The target is a DUF2541 family protein from a Lentisphaerota bacterium, and the sequence used here may be just one domain of it. The binder is a nanobody of 121 residues.

Target sequence: MKKWAWALLIVLLGAAVAMGGKKKDRWEALTELSAGKDAKEVAVNRSIRMVQIECLDGSVIINTLVVREGGAKDALTVGRRFNAGDKQDLDLGRVRNVTGLRISDGGRGRYRVSTK

Starting nanobody: QVQLVESGGGLVQAGGSLRLSCAASGYTLDDRSPGWFRQAPGKEREGVAAMSGDEDTILYADSVKGRFTISRDKGKNTVYLQMDSLKPEDTATYYCAAADDDDDDFWTLHWGQGTQVTVSS

Modelled complex:
């Protein structure tokens, strides 16, 4: 004689959704730029550790990247040509409260600046 | 006049070590970002190591990480590249570069003349 055994699956729908901020583990695109003679200024105004330069088309030269933290600045030599599809990740060495990036570029191409 | 002069290159057997020096004159490296680059015949110039002006950001090419060390001596206005565990693939002309620090920006690089490193198997 078989009896039905009901497995009472009580799924308690907890409303305890803690607003845990996700760590910055995804690239966030800031802007796309056309390389040229003039240095570029990119607003950031957030905490980041990483910057990525990705050449989208043409050929781009990136000479320097200046990281601004309010009135303070720190320069990093890049000194590299990027062809379309090339990417470079730049580790700032620590999480920084970056207000802006200044980029010295050259060549004839477009590139994307991303952070995380 | 800004001048960067590399030295310390030479011929070395695989597994050996060399230390490159880049002496700067005409300006100080104190707040500039020095870097080492290399170019092998038939290849594009590539970055090897760079150090930010505050020294908190240090970059290495993946191919040299753990084997090469960039450093500097502010008293001698000189930047170094210590190269350990050298491989034949490290054979190249090595160049020092540093960002120009003018009031407008660090938008140009000054380059040295280069020093040859040859690693024999």

The site is made mostly of beta strands. Through its middle runs the target's Lys73, Asp74, Ala75, Leu76 and Thr77, with Asn63, Leu90, Leu92 and several arginines around them. The nanobody meets it with all three CDR loops and a little framework. Residues are numbered sequentially along each chain, with no antibody numbering scheme.

All structures and outcomes here are computed rather than measured, with each effect coming from a comparison of predicted interfaces. Every step makes one or more substitutions in the baseline, meaning the best design so far.

The first step changes Ala50 to Gly in the binder's CDR2, where the alanine just grazes the target's Leu76 and Thr77. In the model, this probably leaves the binder holding the target less tightly. The variant has no reliable pose to inspect, but glycine removes a methyl group and loosens the backbone, and either could matter. The starting design remains the baseline.

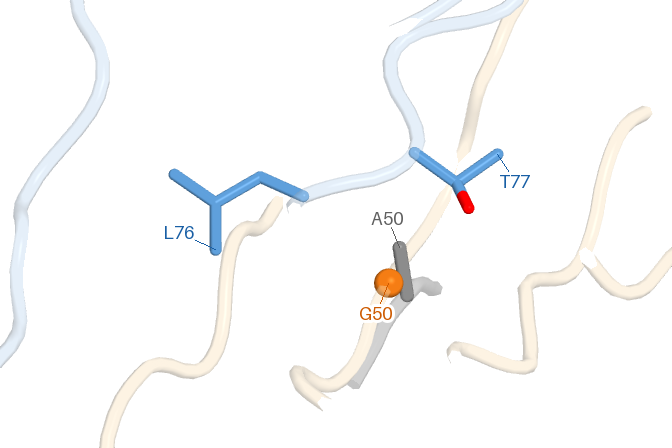
Ala50 to Gly beside the target's Leu76 and Thr77, with the old side chain in gray, the new one in orange and target residues in blue. Only one of the repeated predictions is pictured each time, with dashes for its possible hydrogen bonds; some don't hold up in repeat predictions, and the text doesn't count them.

Next come Ser33 to Ile, Ser52 to Asp and Leu109 to Ile, one in each CDR. Ser33 rests against the target's Leu76 and Thr77 and hydrogen bonds to the latter, Ser52 hydrogen bonds to its Asp74, and Leu109 lies against its Asn63 and Thr77. For this trio, predicted binding is lower, and the model cannot place the binder with confidence. Losing both serine hydroxyls is a plausible cause, though the three effects cannot be separated.

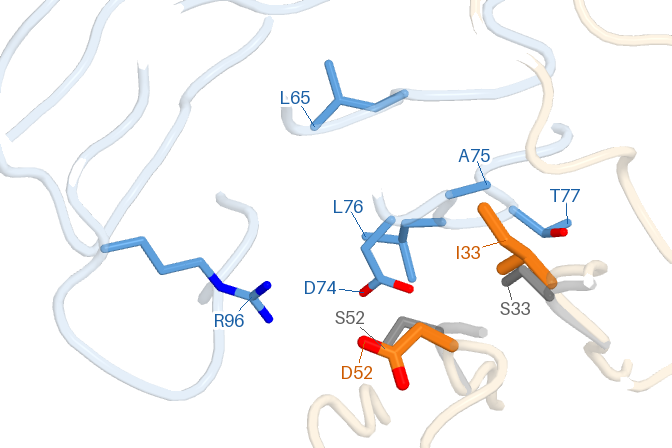
Ser33 to Ile and Ser52 to Asp, laid onto the earlier pose near the target's Asp74, Leu76 and Thr77.

The third step combines Ser52 to Ala, Asp56 to Leu and Asp104 to Glu. Besides the bond from Ser52 to the target's Asp74, this involves a salt bridge from Asp56 to its Arg94 and a backbone hydrogen bond from Asp104, in CDR3, to its Arg102. From what the model says, the combination likely diminishes binding. No dependable pose emerges. Alanine and leucine cannot make the polar side-chain contacts they replace, which may contribute.

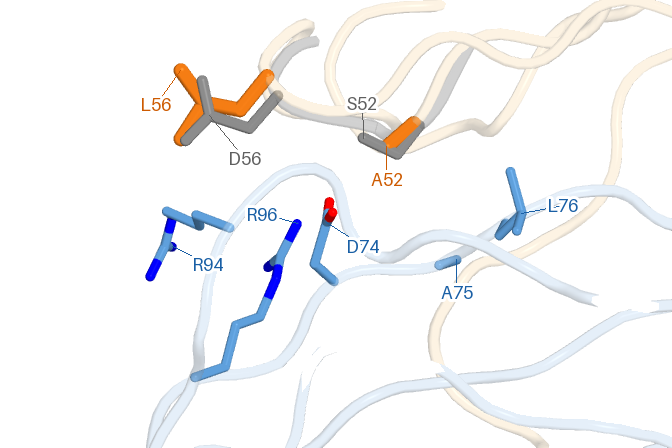
Asp56 to Leu and Ser52 to Ala, laid onto the earlier pose near the target's Asp74, Arg94 and Arg96.

Another trio follows: Ser33 to Pro, Leu59 to Phe and Asp105 to Pro. Ser33 is the CDR1 partner of the target's Thr77, Leu59 in CDR2 sits against its Leu76 and Leu90, and Asp105 in CDR3 forms a salt bridge with its Arg102. Predicted affinity declines from the baseline, and the pose is uncertain. Proline restricts the backbone and has no amide hydrogen to donate, so two of them may distort the loops, but no single substitution can be blamed.

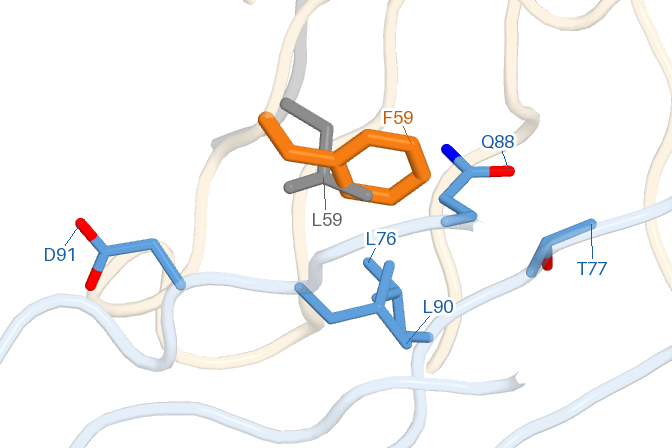
Leu59 to Phe near the target's Leu76, Gln88 and Leu90.

Step five changes Gly53 to Ser in CDR2. The glycine uses its backbone to hydrogen bond with the target's Asp74 and with the backbone of Ala75. Once serine is introduced, the nanobody becomes a much tighter binder in the prediction. Both original bonds survive, and the new hydroxyl adds bonds to Asp74 and the Ala75 backbone. Serine seems small enough to preserve the close approach while reaching polar groups that glycine left partly unused. This design becomes the baseline.

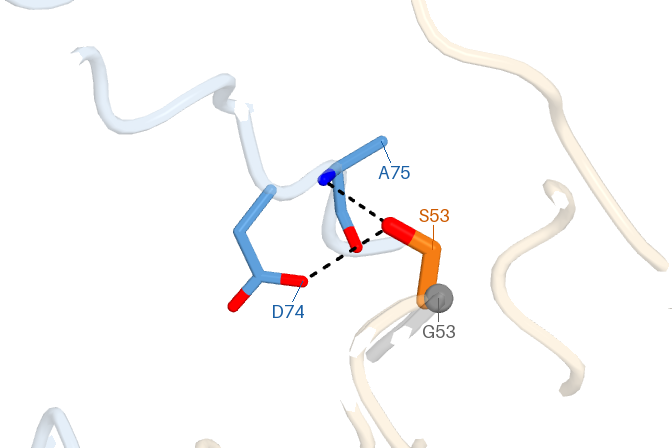
Gly53 to Ser with the target's Asp74 and Ala75.

With Ser53 in place, the next step changes Ala98 to Val at the base of CDR3, where the alanine makes only glancing contact with the target's Thr77. The modelled binder probably holds the target far less tightly and has no convincing pose. A light contact need not mean there is spare room, and valine's extra methyl groups may crowd Thr77 or the nanobody itself.

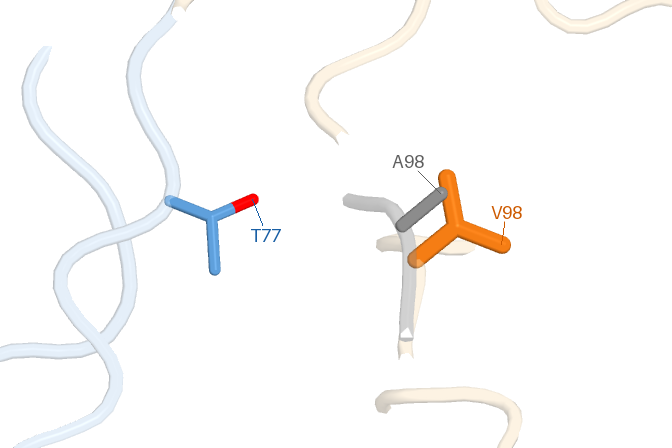
Ala98 to Val, laid onto the earlier pose beside the target's Thr77.

Its neighbor is next, with Ala99 to Leu. The backbone of this alanine hydrogen bonds to the target's Thr77. For leucine here, predicted binding is much lower, and the binder's placement becomes unreliable. Leucine has the same backbone groups, so the likely problem is bulk that keeps the chain from coming close enough to use them.

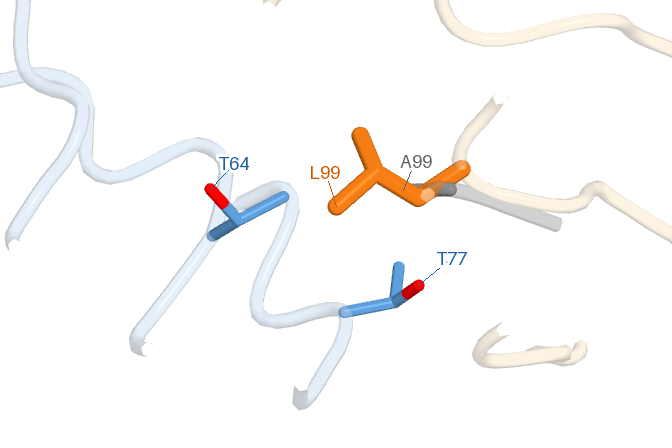
Ala99 to Leu, laid onto the earlier pose near the target's Thr64 and Thr77.

Further along CDR3, Asp105 changes to Tyr. In the current baseline, this aspartate has no lasting contact with the target. According to the model, the substitution likely weakens binding. Tyrosine finds no regular partner either, so the contacts do not explain the result. Asp105 stays.

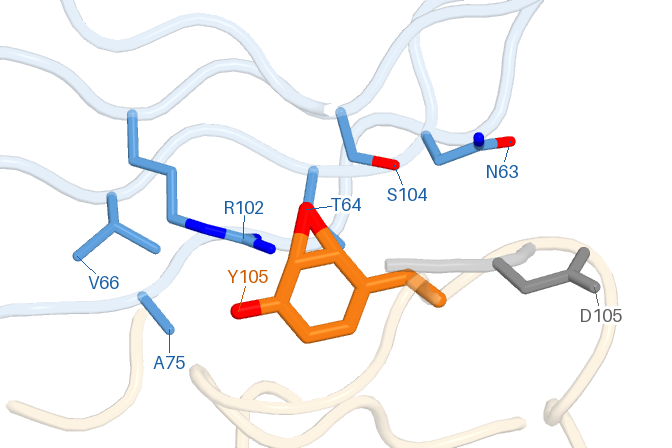
Asp105 to Tyr, with the old binder laid onto the new pose near the target's Asn63, Arg102 and Ser104.

Step nine changes Ile58 to Ala in CDR2, where the isoleucine brushes the target's Asp91. The computed affinity falls below the baseline. Alanine loses that contact, and its neighbors shift. The binder's Ser52 and Thr57 no longer lean on the target's Leu76, and Asp54 loses a salt bridge to its Arg94, although Ser53 gains contact with its Ala75 and Thr57 bonds to its Asp91 backbone. Ile58 may therefore matter mainly by holding the loop in position.

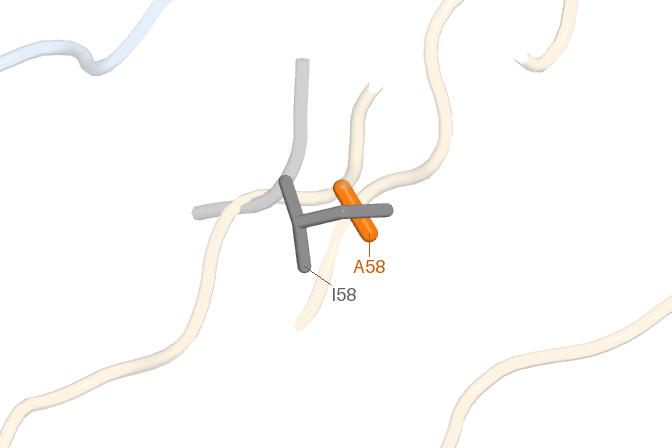
Ile58 to Ala, with no target residue close enough to be drawn.

One position back, Thr57 changes to Asn. The threonine nestles against the target's Leu76 and Leu92 and hydrogen bonds to Arg96 and the Leu92 backbone. With asparagine introduced, the nanobody becomes a far weaker binder in the model, without a trustworthy pose. Asparagine can also hydrogen bond, so polarity alone appears insufficient. It lacks threonine's methyl group and compact branched shape, which may be what suits the two leucines.

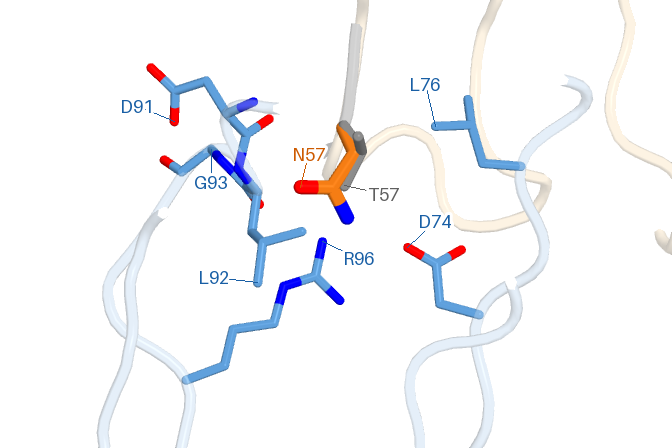
Thr57 to Asn, laid onto the earlier pose near the target's Leu76, Leu92 and Arg96.

Ser52 to Asp now returns on its own. In this baseline, the serine hydrogen bonds to the target's Asp74 and also touches Leu76. The change probably leaves the binder attached much less tightly, as modelled, and no clear pose forms. The likely chemistry is simple: a hydrogen bond donor for Asp74 has been replaced by a negative charge that repels it.

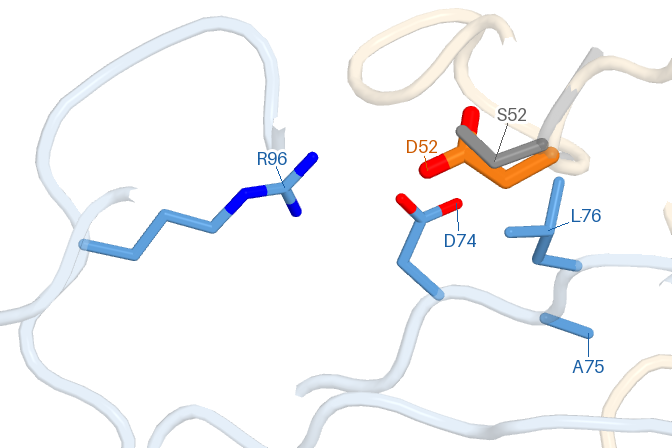
Ser52 to Asp, laid onto the earlier pose near the target's Asp74 and Leu76.

Step twelve brings together Asp56 to Arg, Leu59 to Phe and Asp100 to Asn. Asp56 pairs with the target's Arg94, Leu59 lies against its Gln88 and Leu90, and Asp100 in CDR3 skims its Thr64 and Ala75. For this set, predicted binding is much lower. Phe59 keeps the same partners, and Asn100 grazes only Ala75. Arg56 presses against Arg94, putting two positive charges together, and the binder's Asp54 loses its own salt bridge to that arginine. Repulsion is a reasonable suspect, though it is not tested alone.

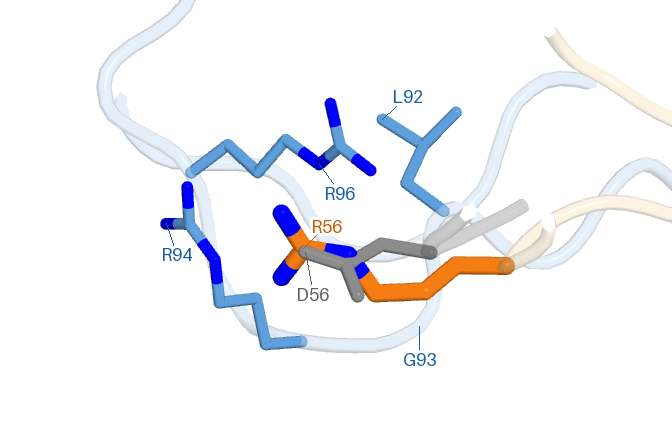
Asp56 to Arg near the target's Arg94 and Arg96.

Back in CDR3, Phe106 changes to Ser. The phenylalanine ring rests on the target's Asn63. The model suggests that this substitution reduces binding. Serine no longer reaches Asn63 and only just touches the target's Ser104, so the lost ring contact may account for the decline.

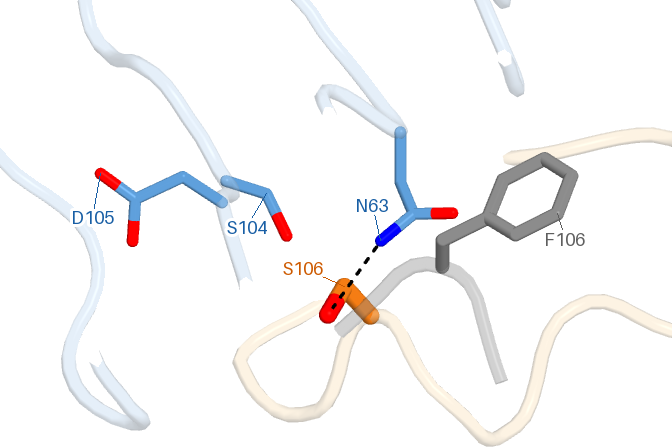
Phe106 to Ser, with the old binder laid onto the new pose near the target's Asn63 and Ser104.

The same position then takes Phe106 to Tyr, which adds a hydroxyl to the ring lying on the target's Asn63. Predicted affinity drops relative to the baseline. Tyrosine makes no consistent target contact, although the binder's Trp107 now settles against the target's Ser104. Both replacements give up Asn63, which suggests that an aromatic ring alone does not secure this loop arrangement. Phe106 is kept.

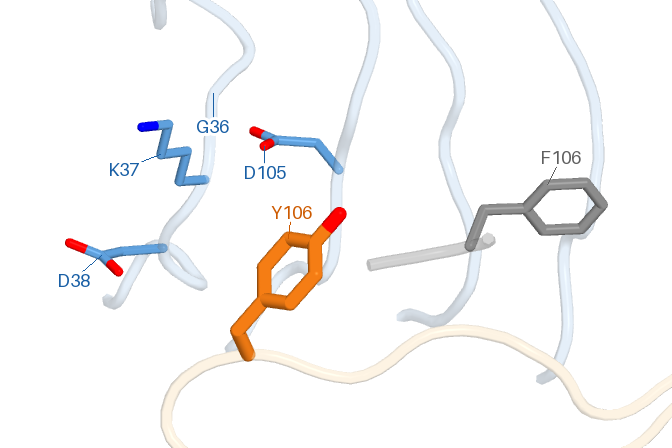
Phe106 to Tyr, with the old binder laid onto the new pose near the target's Lys37, Asp38 and Asp105.

Step fifteen combines Ser53 to Ile, Thr57 to Arg and Asp101 to Trp. Ser53 bonds to the target's Asp74 and Ala75, Thr57 contacts its Leu76, Leu92 and Arg96, and Asp101 in CDR3 touches its Val66 and forms a salt bridge with its Lys73. Once all three are introduced, the nanobody is predicted to be a much weaker binder, with no settled pose. Each swaps a small polar side chain for a larger one, so crowding and lost polar contacts could both play a part.

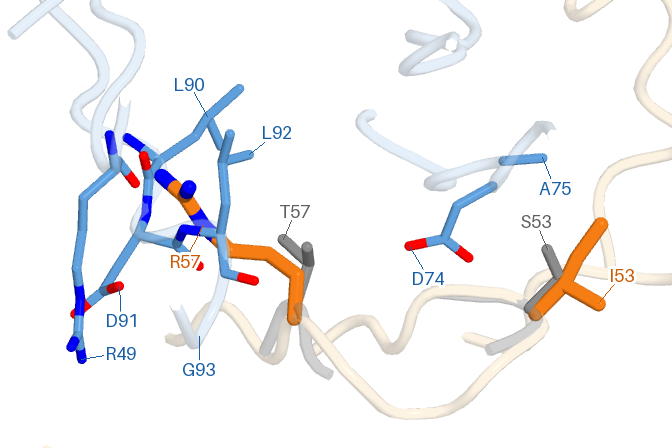
Thr57 to Arg and Ser53 to Ile, laid onto the earlier pose near the target's Asp74, Ala75 and Leu92.

Next, Leu59 changes to Thr where CDR2 covers the target's Gln88 and Leu90. This probably leaves the modelled binder gripping the target far less tightly. The pose is too uncertain to read, but threonine is shorter and more polar, and it may fail to cover the hydrophobic surface of Leu90.

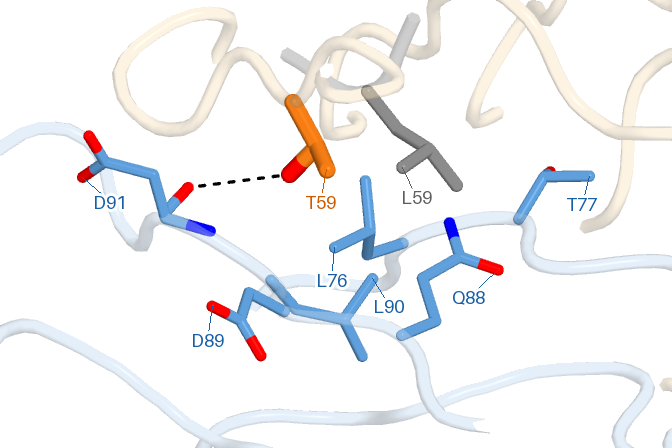
Leu59 to Thr near the target's Leu76, Gln88 and Leu90.

Step seventeen changes Thr57 to Ile. The threonine still touches the target's Leu76 and Leu92 and hydrogen bonds to Arg96 and the Leu92 backbone. For isoleucine, predicted binding is higher. Both hydrogen bonds disappear, and the new side chain fits against Leu76, Leu92 and Arg96. Like threonine, isoleucine branches at the beta carbon, so it plausibly keeps the useful shape while burying more nonpolar surface. Ile57 joins Ser53 in the baseline.

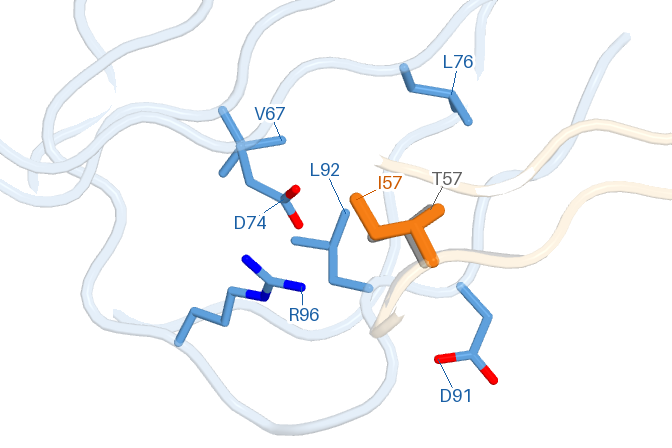
Thr57 to Ile among the target's Leu76, Leu92 and Arg96.

The following step makes Asp54 to Ser, Asp56 to Ser and Trp107 to Leu. Asp54 bonds through its backbone to the target's Asp74, bringing their negative charges close together. Asp56 pairs with the target's Arg94, and Trp107 in CDR3 lightly touches its Asn63. From what the model says, the combination likely enhances binding.

Ser54 keeps the backbone bond and adds a side-chain bond to Asp74. Ser56 trades the salt bridge for hydrogen bonds to Asp74 and Arg96, and the Leu107 backbone bonds to Asn63. Elsewhere, the binder's Phe37, Leu59 and Leu109 gain contact with the target's Val78, Leu76 and Thr77, respectively. Ala50 and Leu59 let go of its Thr77 and Gln88, and Asp104 loses a salt bridge to its Arg102. Replacing repulsion around Asp74 with hydrogen bonds is an attractive explanation, but the credit belongs to the group. All three are carried forward.

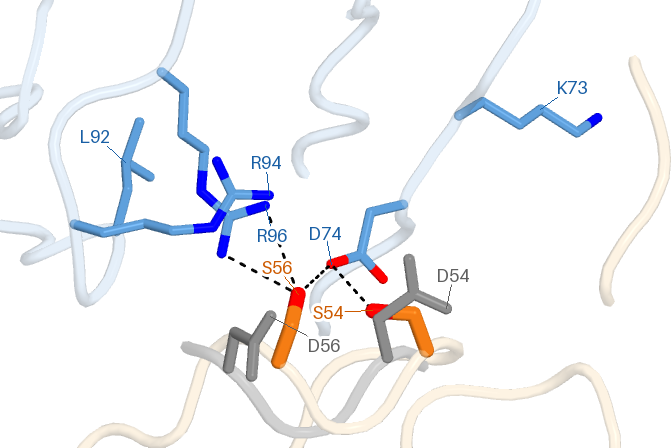
Asp56 to Ser and Asp54 to Ser near the target's Asp74, Arg94 and Arg96.

Step nineteen changes Ile57 to Leu, an isomer of the side chain now lying against the target's Leu76, Leu92 and Arg96. Predicted affinity declines sharply from the baseline. Leucine still touches both target leucines but loses Arg96. It branches one carbon further out, which supports the inference that shape matters here as well as hydrophobicity.

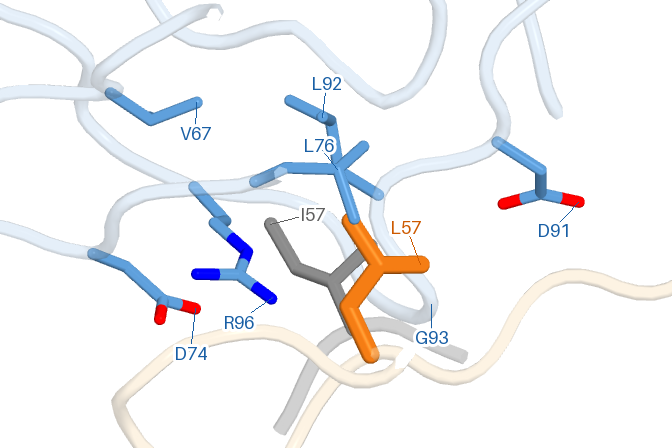
Ile57 to Leu among the target's Leu76, Leu92 and Arg96.

The best design overall is the one from step eighteen, carrying Gly53 to Ser, Asp54 to Ser, Asp56 to Ser, Thr57 to Ile and Trp107 to Leu. It is predicted to bind far better than the start, and the model is confident about its interface.

Final nanobody: QVQLVESGGGLVQAGGSLRLSCAASGYTLDDRSPGWFRQAPGKEREGVAAMSSSESIILYADSVKGRFTISRDKGKNTVYLQMDSLKPEDTATYYCAAADDDDDDFLTLHWGQGTQVTVSS

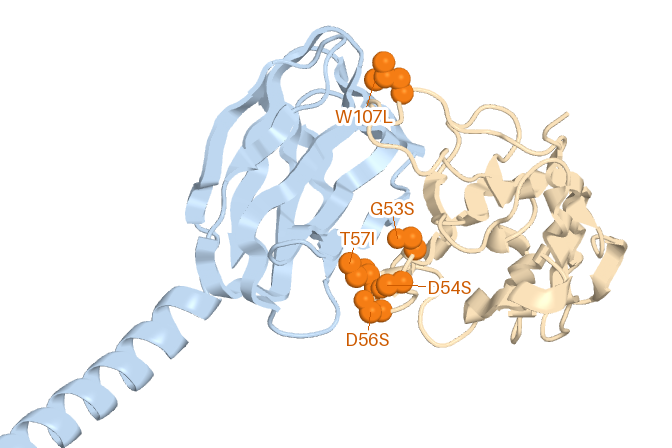
The final complex, with the target in pale blue, the binder in pale orange and side chains that differ from the start as orange spheres.

For this target, the predictions favor small, neutral hydrogen bond donors around its Asp74. The binder's serines at 52, 53, 54 and 56 all bond to it, with the clearest single gain at 53. Beside them, the target's Leu76, Leu90 and Leu92 favor well-fitted hydrophobic side chains: beta-branched isoleucine at binder position 57 and leucine at 59, apparently supported by Ile58.

Around the target's Thr77, the favored design keeps Ser33 for hydrogen bonds, Phe37 and Leu109 for packing, and alanines at 50, 98 and 99. It also retains Phe106, along with salt bridges from Glu44 and Asp103 to the target's Arg81 and Lys73, though these two bridges are untested. The predictions argue against negative charge facing Asp74, extra bulk at the base of CDR3, asparagine or leucine at 57, a short polar residue at 59 and, more tentatively, positive charge facing the target's Arg94.